# Mutational analysis of a minibinder against a predicted amino acid aldolase or racemase

The target was a predicted amino acid aldolase or racemase from Armatimonadota, or possibly one domain of it.

Target sequence: MKYHALDTPALLVDRDRLEANLHNMAELTRCHGKMLRPHAKTHKTPEIAQMQLAAGAVGLTVAKLGEAEVFAEAGCTDIFIANQIVGEQKLERLVRLARQCTLRVGVDSLEVAVPLSEAARRAGVRVGVRLEVDTGLHRAGVRTKEEAIALAHALAKLPNLELDGIFTYEGHLYQANSDQERAIAIARMSETLADLRESLVRQGFAISVTSVGSTPGARFTAPVPGLDELRCGVYVFNDRMQVARGAPKESCALTVLTTVISVRPDGRVIVDAGTKALASDKPFADQTMGEVLEDTSLRFVAASEEHGHLQAEGGTRLRVGDKVRIVPNHACTCVNLHERMYVVKGEEVEDVWEIRARGKFL

Starting binder sequence: SEFEELLEKFLEKIEKNPEDFEKAFKEFLEELMELMEKHKGDPEEWRKAQRILFLAVIVFRVVMEEQKRKQ

Predicted complex (target, then binder):
């Protein structure tokens, strides 16, 4: 089947670009002796996770327990939930999961760690914990070395937990406007983490992993001694946000196929992909909602829930029923809107993958 | 630590005036050598020195490539 025959909107993945993206990140981390624990929140698809593991990933990173459940069921044996897990219902699910795979979770307080320890103890399981450090994003994480050391001491007294690492997420790099700014931020982050790790080791803690994780930071963090693990995710597909931060345009593997449903005399072209198919991310000053792959002179100027608005300069050859592919601004939010992705090689649909972790954010 | 402060001083100079990156790096190296001599025979402190040197070199290379592209 040719992809032009698909009903729309349809999420497409270019097989060759996907495979190149997976290979390139695996090689980057291998060349610098780093572990890759890719973040599955981007693709939410077991087939892609298996490709990442086959390429040498040590396990997966997930954002939510529901994602962990999907990937464990699909055969992943080593999962890091880079998040805090709170509440009895979640803890019951977590300890069941810990019987199925090697499991680690993030902690930044005793309020999180004590109930986790109790649940693990009652269930007779051990759960790895990694101490989250805030290095500039100001989301979760301990903010001072003294706070981190105090928490580490408290964690050591809790049964059925094993503190083996520290981690951060350098999401503030998305605000950087140049490679110079990214490199400087990475140097600050790296020194903060290294100083903390040395202090913890001096205190007698067996800290074996310092884990970081952003795609735009990866080429700067991979060569840094003392950073052990990268948790990159969006690299599998890339998107317009990654191109703006240095990814090649040809590395964009993910598009939404959409049908022209109205053409106006003034060059306005309406397509059937709106924010429910592309997400609402507008990270660019021009407020564009994506890029038309076949013709960059068609500007994506607006969207509503079920409609995308393209503007042609000086008219268009597009007709009602014609189809185009839109590169999304943000792959992670876009993928989560779809039930399946169509794997394409050239013009041929070779496979259809269910996005099994779609909406799994409990 | 003195090494952490030295790295931060270098990074701030680059942020404020990236065109002067060669001067900033030269000054960093001179101060680094002084700190290394002050802590001679202390392997833990020398590992800190090596770490901040590596980070500074990464930043220096990126800034150098960006400045060449602008010329």
């Amino acid at each position: 089947m040719k992809y032009h025959a698909l009903d729309t909107p349809a999420l497409l993945v270019d097989r060759d670009r996907l495979e190149a993206n997976l290979h390139n990140m695996a090689e980057l981390t291998r060349c610098h002796g780093k572990m890759l624990r890719p973040h599955a929140k981007t693709h939410k698809t077991p087939e892609i996770a298996q490709m990442q593991l086959a390429a040498g990933a040590v396990g997966l990173t997930v954002a939510k327990l529901g994602e962990a459940e999907v990937f464990a069921e699909a055969g992943c044996t080593d999962i890091f939930i880079a998040n805090q897990i709170v509440g009895e219902q979640k803890l019951e699910r977590l300890v069941r999961l810990a019987r199925q795979c090697t499991l680690r979770v993030g902690v930044d307080s005793l309020e999180v760690a004590v109930p986790l320890s109790e649940a693990a103890r009652r269930a007779g399981v051990r759960v790895g914990v990694r101490l989250e450090v805030d290095t500039g994003l100001h989301r979760a994480g301990v903010r001072t070395k003294e706070e981190a050391i105090a928490l580490a001491h408290a964690l050591a007294k809790l049964p059925n937990l094993e503190l083996d690492g520290i981690f951060t997420y350098e999401g503030h790099l998305y605000q950087a406007n140049s490679d110079q700014e990214r490199a400087i931020a990475i140097a600050r982050m790296s020194e903060t983490l290294a100083d903390l790790r040395e202090s913890l080791v001096r205190q007698g803690f067996a800290i074996s992993v310092t884990s970081v994780g952003s795609t735009p930071g990866a080429r700067f963090t991979a060569p840094v001694p003392g950073l052990d693990e990268l948790r990159c995710g969006v690299y599998v597909f890339n998107d317009r946000m990654q191109v703006a931060r240095g990814a090649p345009k040809e590395s964009c593997a993910l598009t939404v196929l959409t049908t022209v449903i109205s053409v106006r005399p003034d060059g306005r072209v309406i397509v059937d992909a709106g924010t429910k198919a592309l997400a609402s991310d507008k990270p660019f000053a021009d407020q564009t909602m994506g890029e038309v792959l076949e013709d960059t002179s068609l500007r994506f100027v607006a969207a509503s829930e079920e409609h995308g608005h393209l503007q042609a300069e000086g008219g268009t050859r597009l007709r009602v029923g014609d189809k185009v592919r839109i590169v999304p601004n943000h792959a992670c939010t876009c993928v989560n809107l779809h039930e399946r992705m169509y794997v394409v090689k050239g013009e041929e649909v070779e496979d259809v993958w269910e996005i099994r972790a779609r909406g799994k954010f409990l | 630590s003195e090494f952490e402060e030295l790295l931060e001083k270098f990074l701030e100079k680059i942020e404020k005036n990236p065109e002067d990156f060669e001067k900033a790096f030269k000054e960093f190296l001179e101060e680094l050598m002084e700190l290394m001599e002050k802590h001679k025979g202390d392997p833990e402190e020398w590992r800190k020195a090596q770490r901040i040197l590596f980070l500074a070199v990464i930043v220096f290379r990126v800034v150098m490539e960006e400045q060449k592209r602008k010329q």

All structures and binding effects described here were computed, not measured.

## 1. L11→M + R51→F

In the starting binder, L11 on helix 1 lay against target I184, A187 and R188, while R51 on helix 3 formed salt bridges with target E191 and E198 and touched A194. The double mutation was predicted to be a major setback. M11 lost A187, and F51 met S190 and A194 without either salt bridge. Removing a positive charge from between two acids was plausibly costly, although the methionine may have contributed.

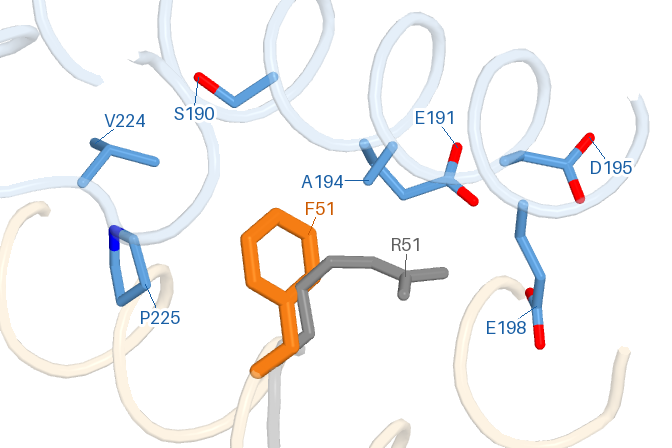
R51→F, with the old side chain in gray, the new in orange, and target residues including S190, E191, A194 and E198 in blue. Each close-up shows one of several predicted models, with close polar atoms joined by dashes; the text follows the consensus of the predictions, so the two can differ.

## 2. M33→A

Binder M33, on helix 2, made no persistent contact with the target. My reading of the prediction was that M33→A left binding about unchanged. Alanine made no contact either, consistent with a position outside the interface.

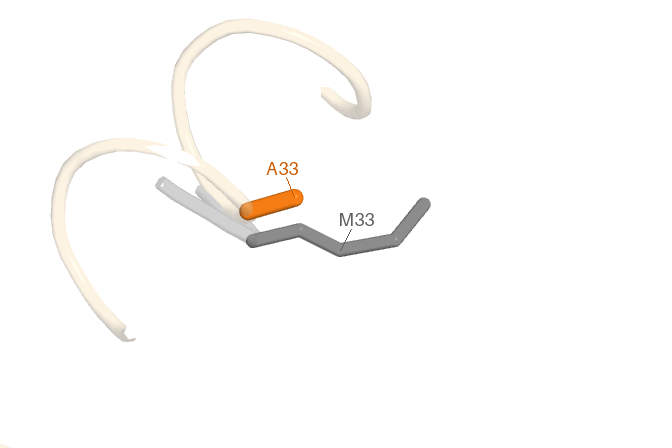
M33→A, with no target residue close enough to draw.

## 3. K26→R

K26, also on binder helix 2, had no regular partner on the target. For K26→R, predicted binding was steady. Arginine preserved the positive charge and found no partner of its own, so the starting design remained the incumbent, or best so far.

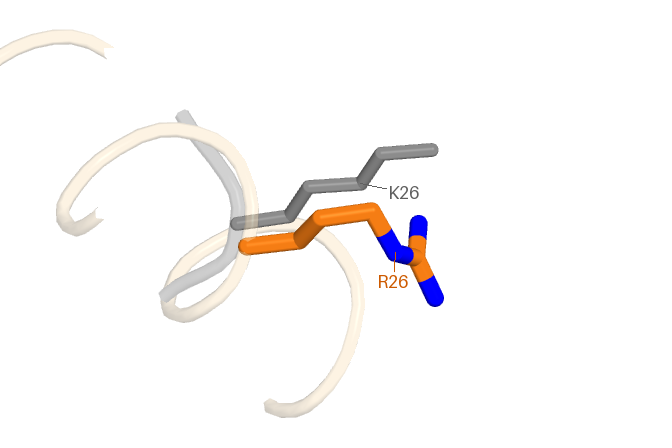
K26→R, with no target residue near enough to appear.

## 4. L7→A

L7, on binder helix 1, rested against target E191. Shortening it to alanine was computed to be a large setback. A7 no longer reached the target, although binder E8 gained packing against target R188. The position probably needed a side chain long enough to cover the nonpolar stem of the glutamate.

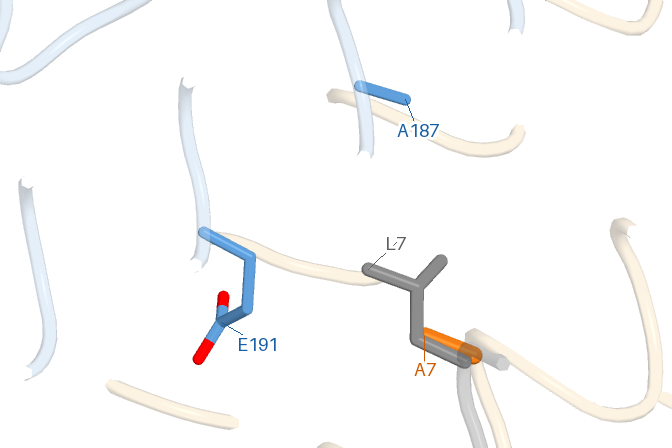
L7→A beside target A187 and E191.

## 5. L11→M + F54→W

Binder L11 contacted target I184, A187 and R188, and F54 on helix 3 lay against the target loop residues P223 and P225. The prediction suggested to me that this pair weakened binding. M11 kept all three partners, whereas W54 retained only P225, and binder I58 gained contact with target V224. The larger ring may have fitted the prolines poorly, but neither mutation was tested alone.

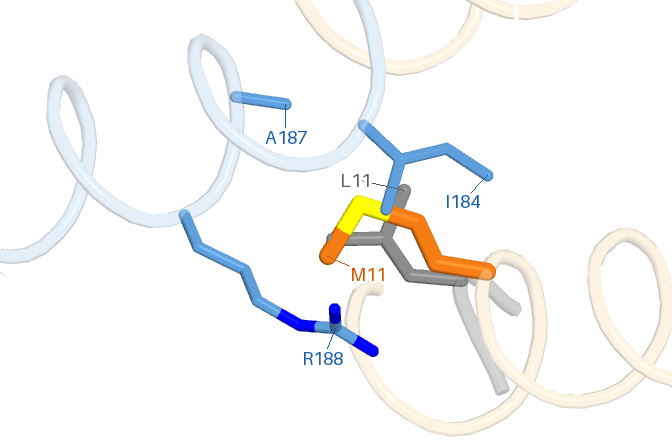
L11→M among target I184, A187 and R188.

## 6. E66→K

Near the end of binder helix 3, E66 sat against target D179 and Q180, despite sharing the aspartate's negative charge. For E66→K, modelled binding was much lower. Lysine formed no salt bridge with D179 and only grazed target S178 and Q180. The glutamate's fit apparently mattered more than relief of the repulsion.

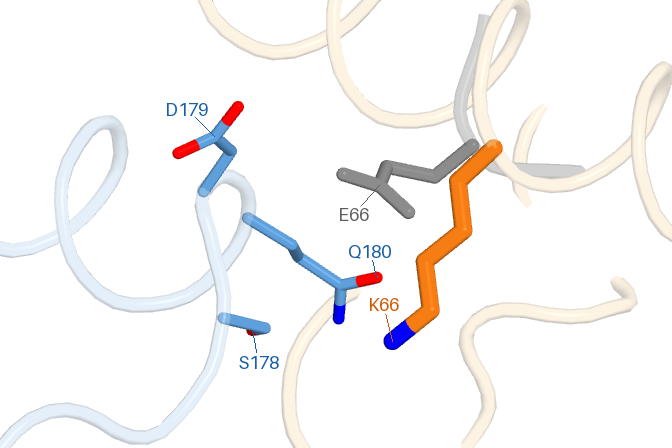
E66→K near target S178, D179 and Q180.

## 7. I52→V + V62→A

On binder helix 3, I52 brushed target E191, while V62 nestled against target D179, A183 and F220. Trimming both was predicted to make little difference. Both smaller residues made only faint contacts, and binder E66 no longer lay close to the charge of D179. Reduced repulsion may have offset the lost packing, or that packing may have contributed little.

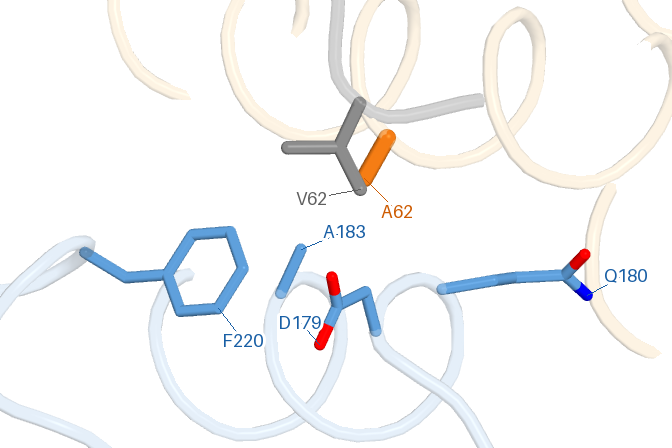
V62→A with target D179, Q180, A183 and F220.

## 8. E15→Y + F54→Y

E15, on binder helix 1, touched target I184 and formed a salt bridge with R188, while binder F54 covered target P223 and P225. I took the prediction to mean that the two tyrosines weakened binding. Y15 contacted target E181 and I184 but lost the bridge, although binder E12 gained one with R188. Y54 lost P223, as tryptophan had. Either loss could have explained the decline.

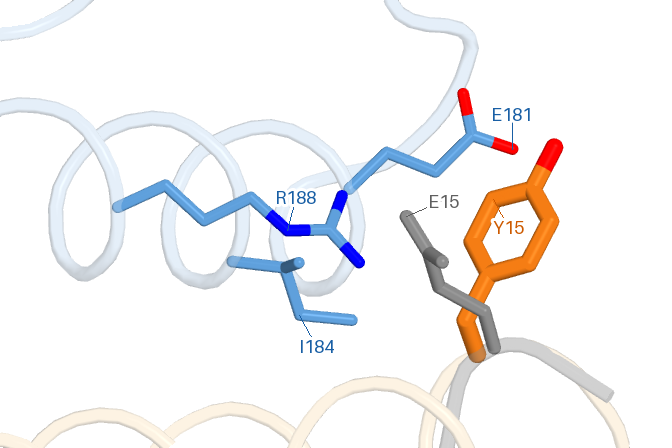
E15→Y alongside target E181, I184 and R188.

## 9. I58→M

I58, on binder helix 3, made only glancing contact with target F220, P223 and V224. For I58→M, predicted binding was higher, and this mutant became the incumbent. M58 settled against A183 and A187 on the target helix, and binder F54 gained target V224. The longer, unbranched side chain probably reached nonpolar surface over the small alanines that isoleucine had left uncovered.

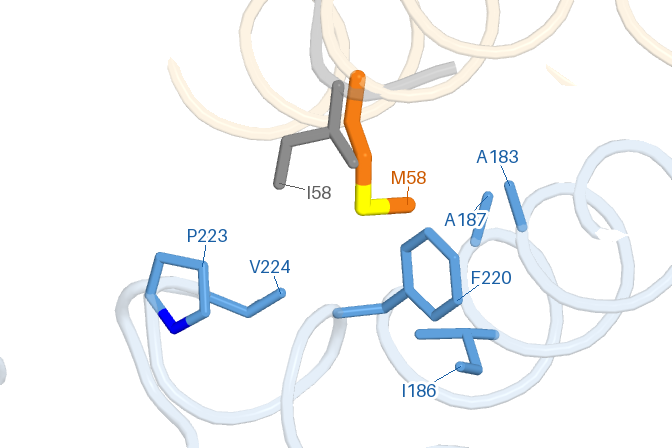
I58→M with target A183, I186, A187, F220, P223 and V224.

## 10. R51→K + V62→H

Binder R51 bridged target E191 and E198 and touched A194, while binder V62 contacted target D179, A183 and F220. Together, the mutations were predicted to be a severe setback. The binder could not be placed reliably on the target, so no contacts were available to explain the result. Lysine's shorter reach and histidine's bulk were both possible causes.

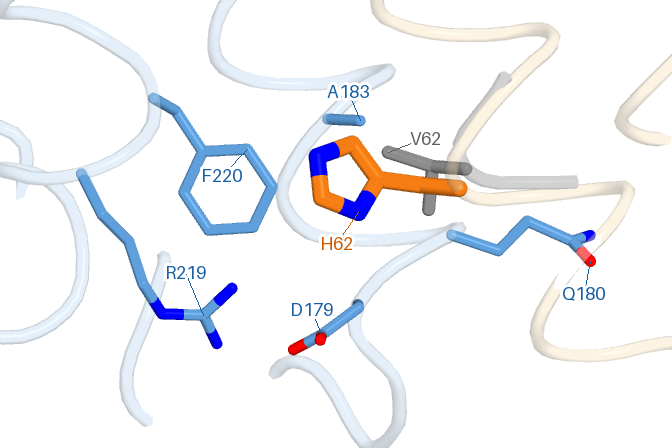
V62→H with target D179, Q180, A183, R219 and F220.

## 11. E12→L + K48→R

Binder E12 on helix 1 skimmed target R188, and K48 on helix 3 just reached target E198. As I read the prediction, this pair left binding essentially unchanged, and it was not retained. L12 remained peripheral. R48 formed a salt bridge with E198 but also approached target R202, so attraction and repulsion may have cancelled.

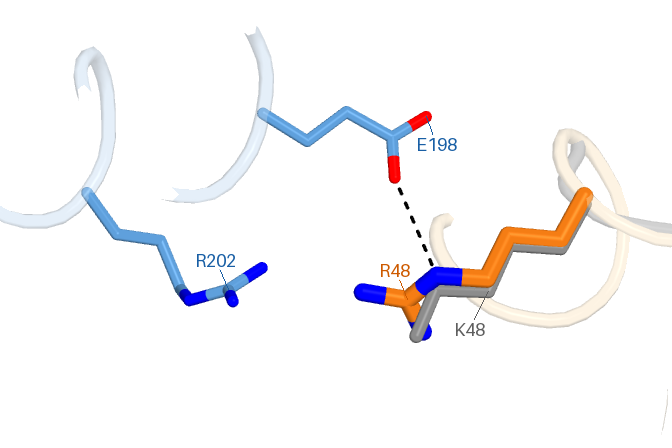
K48→R near target E198 and R202.

## 12. I52→R

Binder I52 had only slight contact with target E191. For I52→R, computed binding was far lower. R52 lay against E191 and formed a salt bridge with it, but binder E4 lost its packing there, along with its proximity to the charges of target E191 and D195. Binder R47 also came near the like charge of target R202. The new bridge seemingly came at the price of disturbing its surroundings.

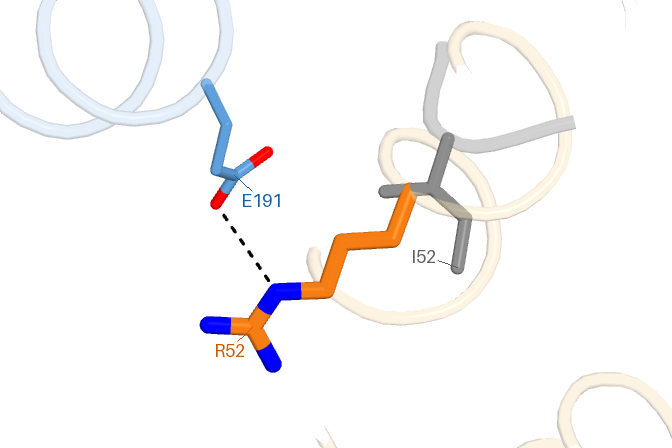
I52→R beside target E191.

## 13. L55→Y + V63→T

On binder helix 3, L55 contacted target A187, S190, E191 and V224, and V63 rested on target Q180. The pair was predicted to be an improvement, and both mutations joined M58 in the incumbent. Y55 gave up V224 but kept the other contacts and hydrogen-bonded to the S190 backbone. T63 only grazed Q180, while binder M58 gained target F220. Tyrosine's combination of a ring for packing and a hydroxyl for bonding offered a plausible explanation, though its effect was not isolated.

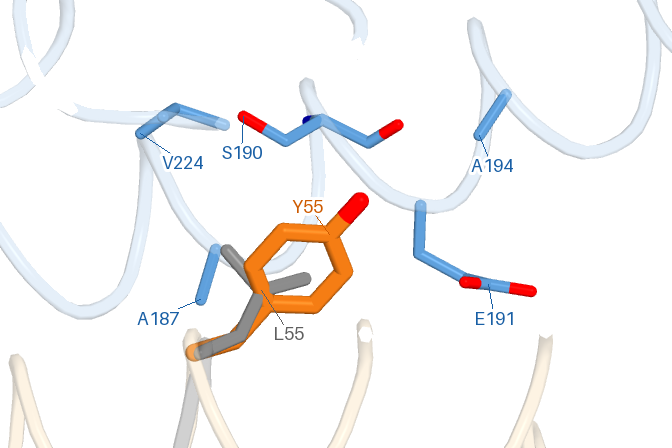
L55→Y among target A187, S190, E191, A194 and V224.

## 14. E8→Y + E12→S

On binder helix 1, E8 formed a salt bridge with target R188, which E12 scarcely reached. My interpretation was that the pair left predicted binding about the same, and the incumbent stood. Y8 lay against target R188 and E191, S12 stayed marginal, and binder M58 lost a contact with target I186. Aromatic packing may have compensated for the missing bridge.

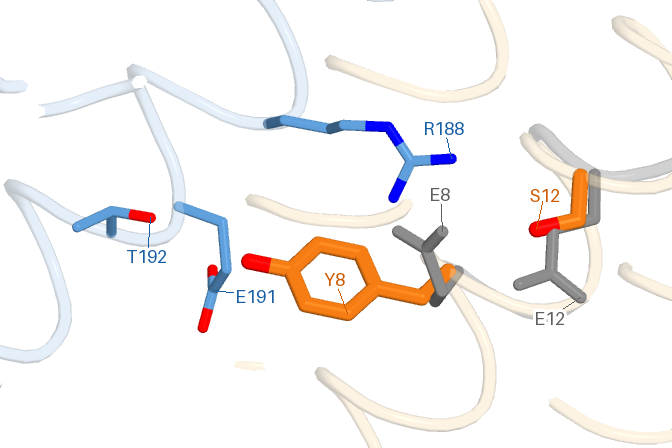
E8→Y + E12→S near target R188, E191 and T192.

## 15. L7→M

In the incumbent, L7 still rested against target E191. For L7→M, modelled binding held level, and leucine was kept. M7 preserved that contact, although binder M58 lost target I186. Set beside the alanine mutant, this suggested that nonpolar reach mattered more here than exact shape.

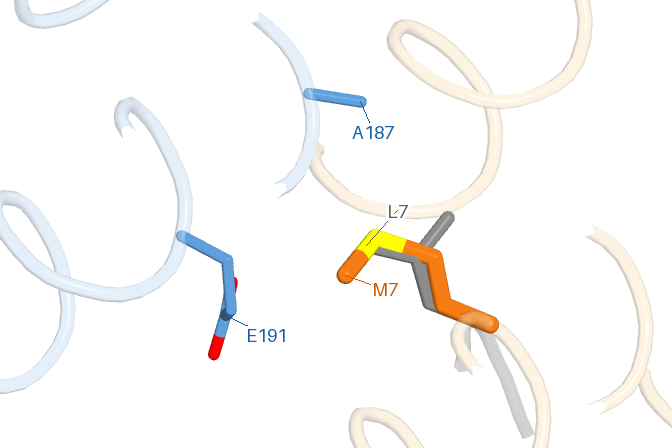
L7→M next to target A187 and E191.

## 16. E4→M + R51→M

E4, on binder helix 1, touched target E191 and lay near the negative charges of both E191 and D195. Binder R51 paired with target E191 and E198 and contacted A194. The two methionines were predicted to be a setback. M4 packed against both of its neighbouring acids, while M51 kept only A194, and binder K48 took up a bridge to E198. Loss of the arginine's double bridge was the likelier cause, but R51 was never mutated alone.

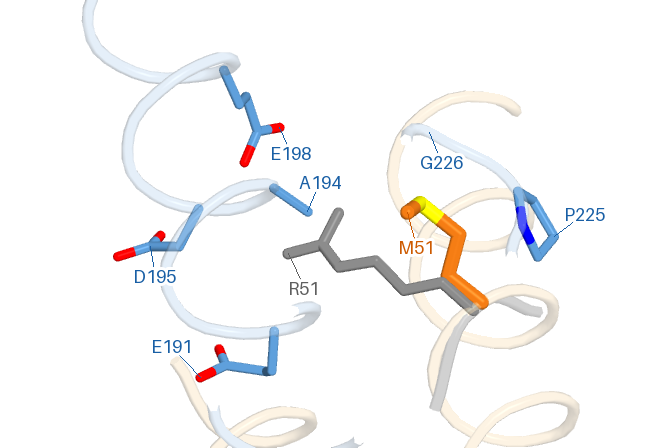
R51→M with target residues including E191, A194, D195 and E198.

## 17. I14→L

I14, on binder helix 1, lay against target Q180 and I184. I judged from the prediction that I14→L left binding much as it was, and it was not carried forward. L14 exchanged that packing for a backbone hydrogen bond to Q180, and binder T63 gained packing on the same residue. These changes may have balanced.

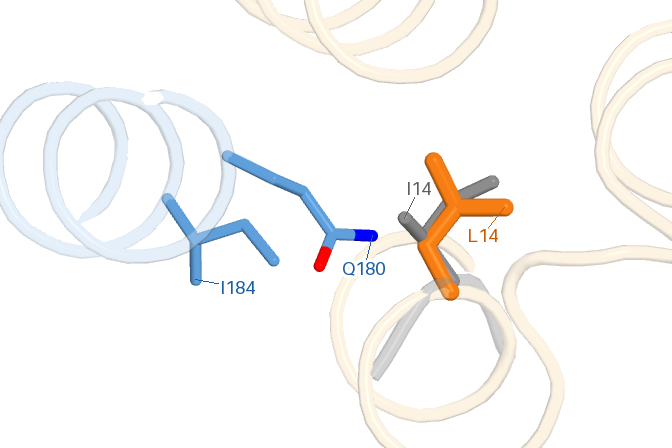
I14→L beside target Q180 and I184.

## The final design and the target's preferences

The best design was mutant 13, which carried L55→Y + I58→M + V63→T relative to the start. It was predicted to bind better than the starting design, and its interface was modelled with confidence.

Final binder sequence: SEFEELLEKFLEKIEKNPEDFEKAFKEFLEELMELMEKHKGDPEEWRKAQRILFYAVMVFRVTMEEQKRKQ

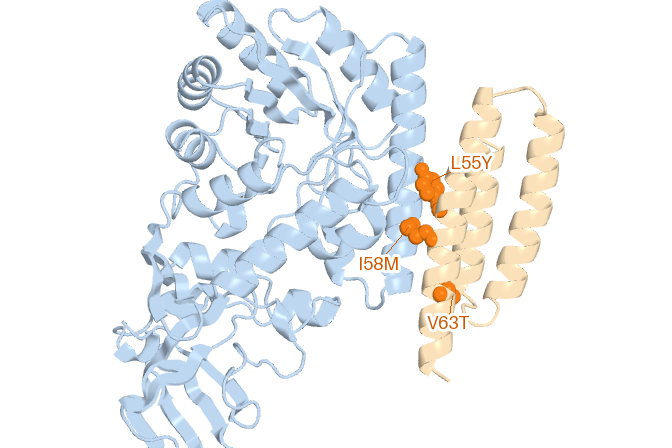
The whole final complex, with the target in pale blue, the binder in pale orange and the side chains that differ from the start as orange spheres.

The predictions favored a largely nonpolar face on binder helix 3, covering the target helix around A183 and A187 and the neighbouring stretch from F220 to P225. Long, flexible methionine at binder position 58 was the only gain traced to a single mutation. Tyrosine at 55, bonded to the target backbone, was favored in combination with threonine at 63. F54, V59 and V62 completed this face. On helix 1, position 7 needed a long nonpolar side chain, either leucine or methionine, while L11 and I14 covered target I184.

Around this core, the predictions favored keeping binder R51 between target E191 and E198, and binder E66 against target D179 and Q180, whose backbones it hydrogen-bonded in the final model. Binder E8 and E15 paired with target R188, although the E8 bridge appeared replaceable.

The clearest mutations to avoid in the binder were L7→A, E66→K and I52→R, the latter two showing that a positive charge placed near a target acid could still sharply lower predicted binding. Replacements of R51, larger rings at 54, methionine at 11, tyrosine at 15 and histidine at 62 were also disfavored, though only on the evidence of double mutants.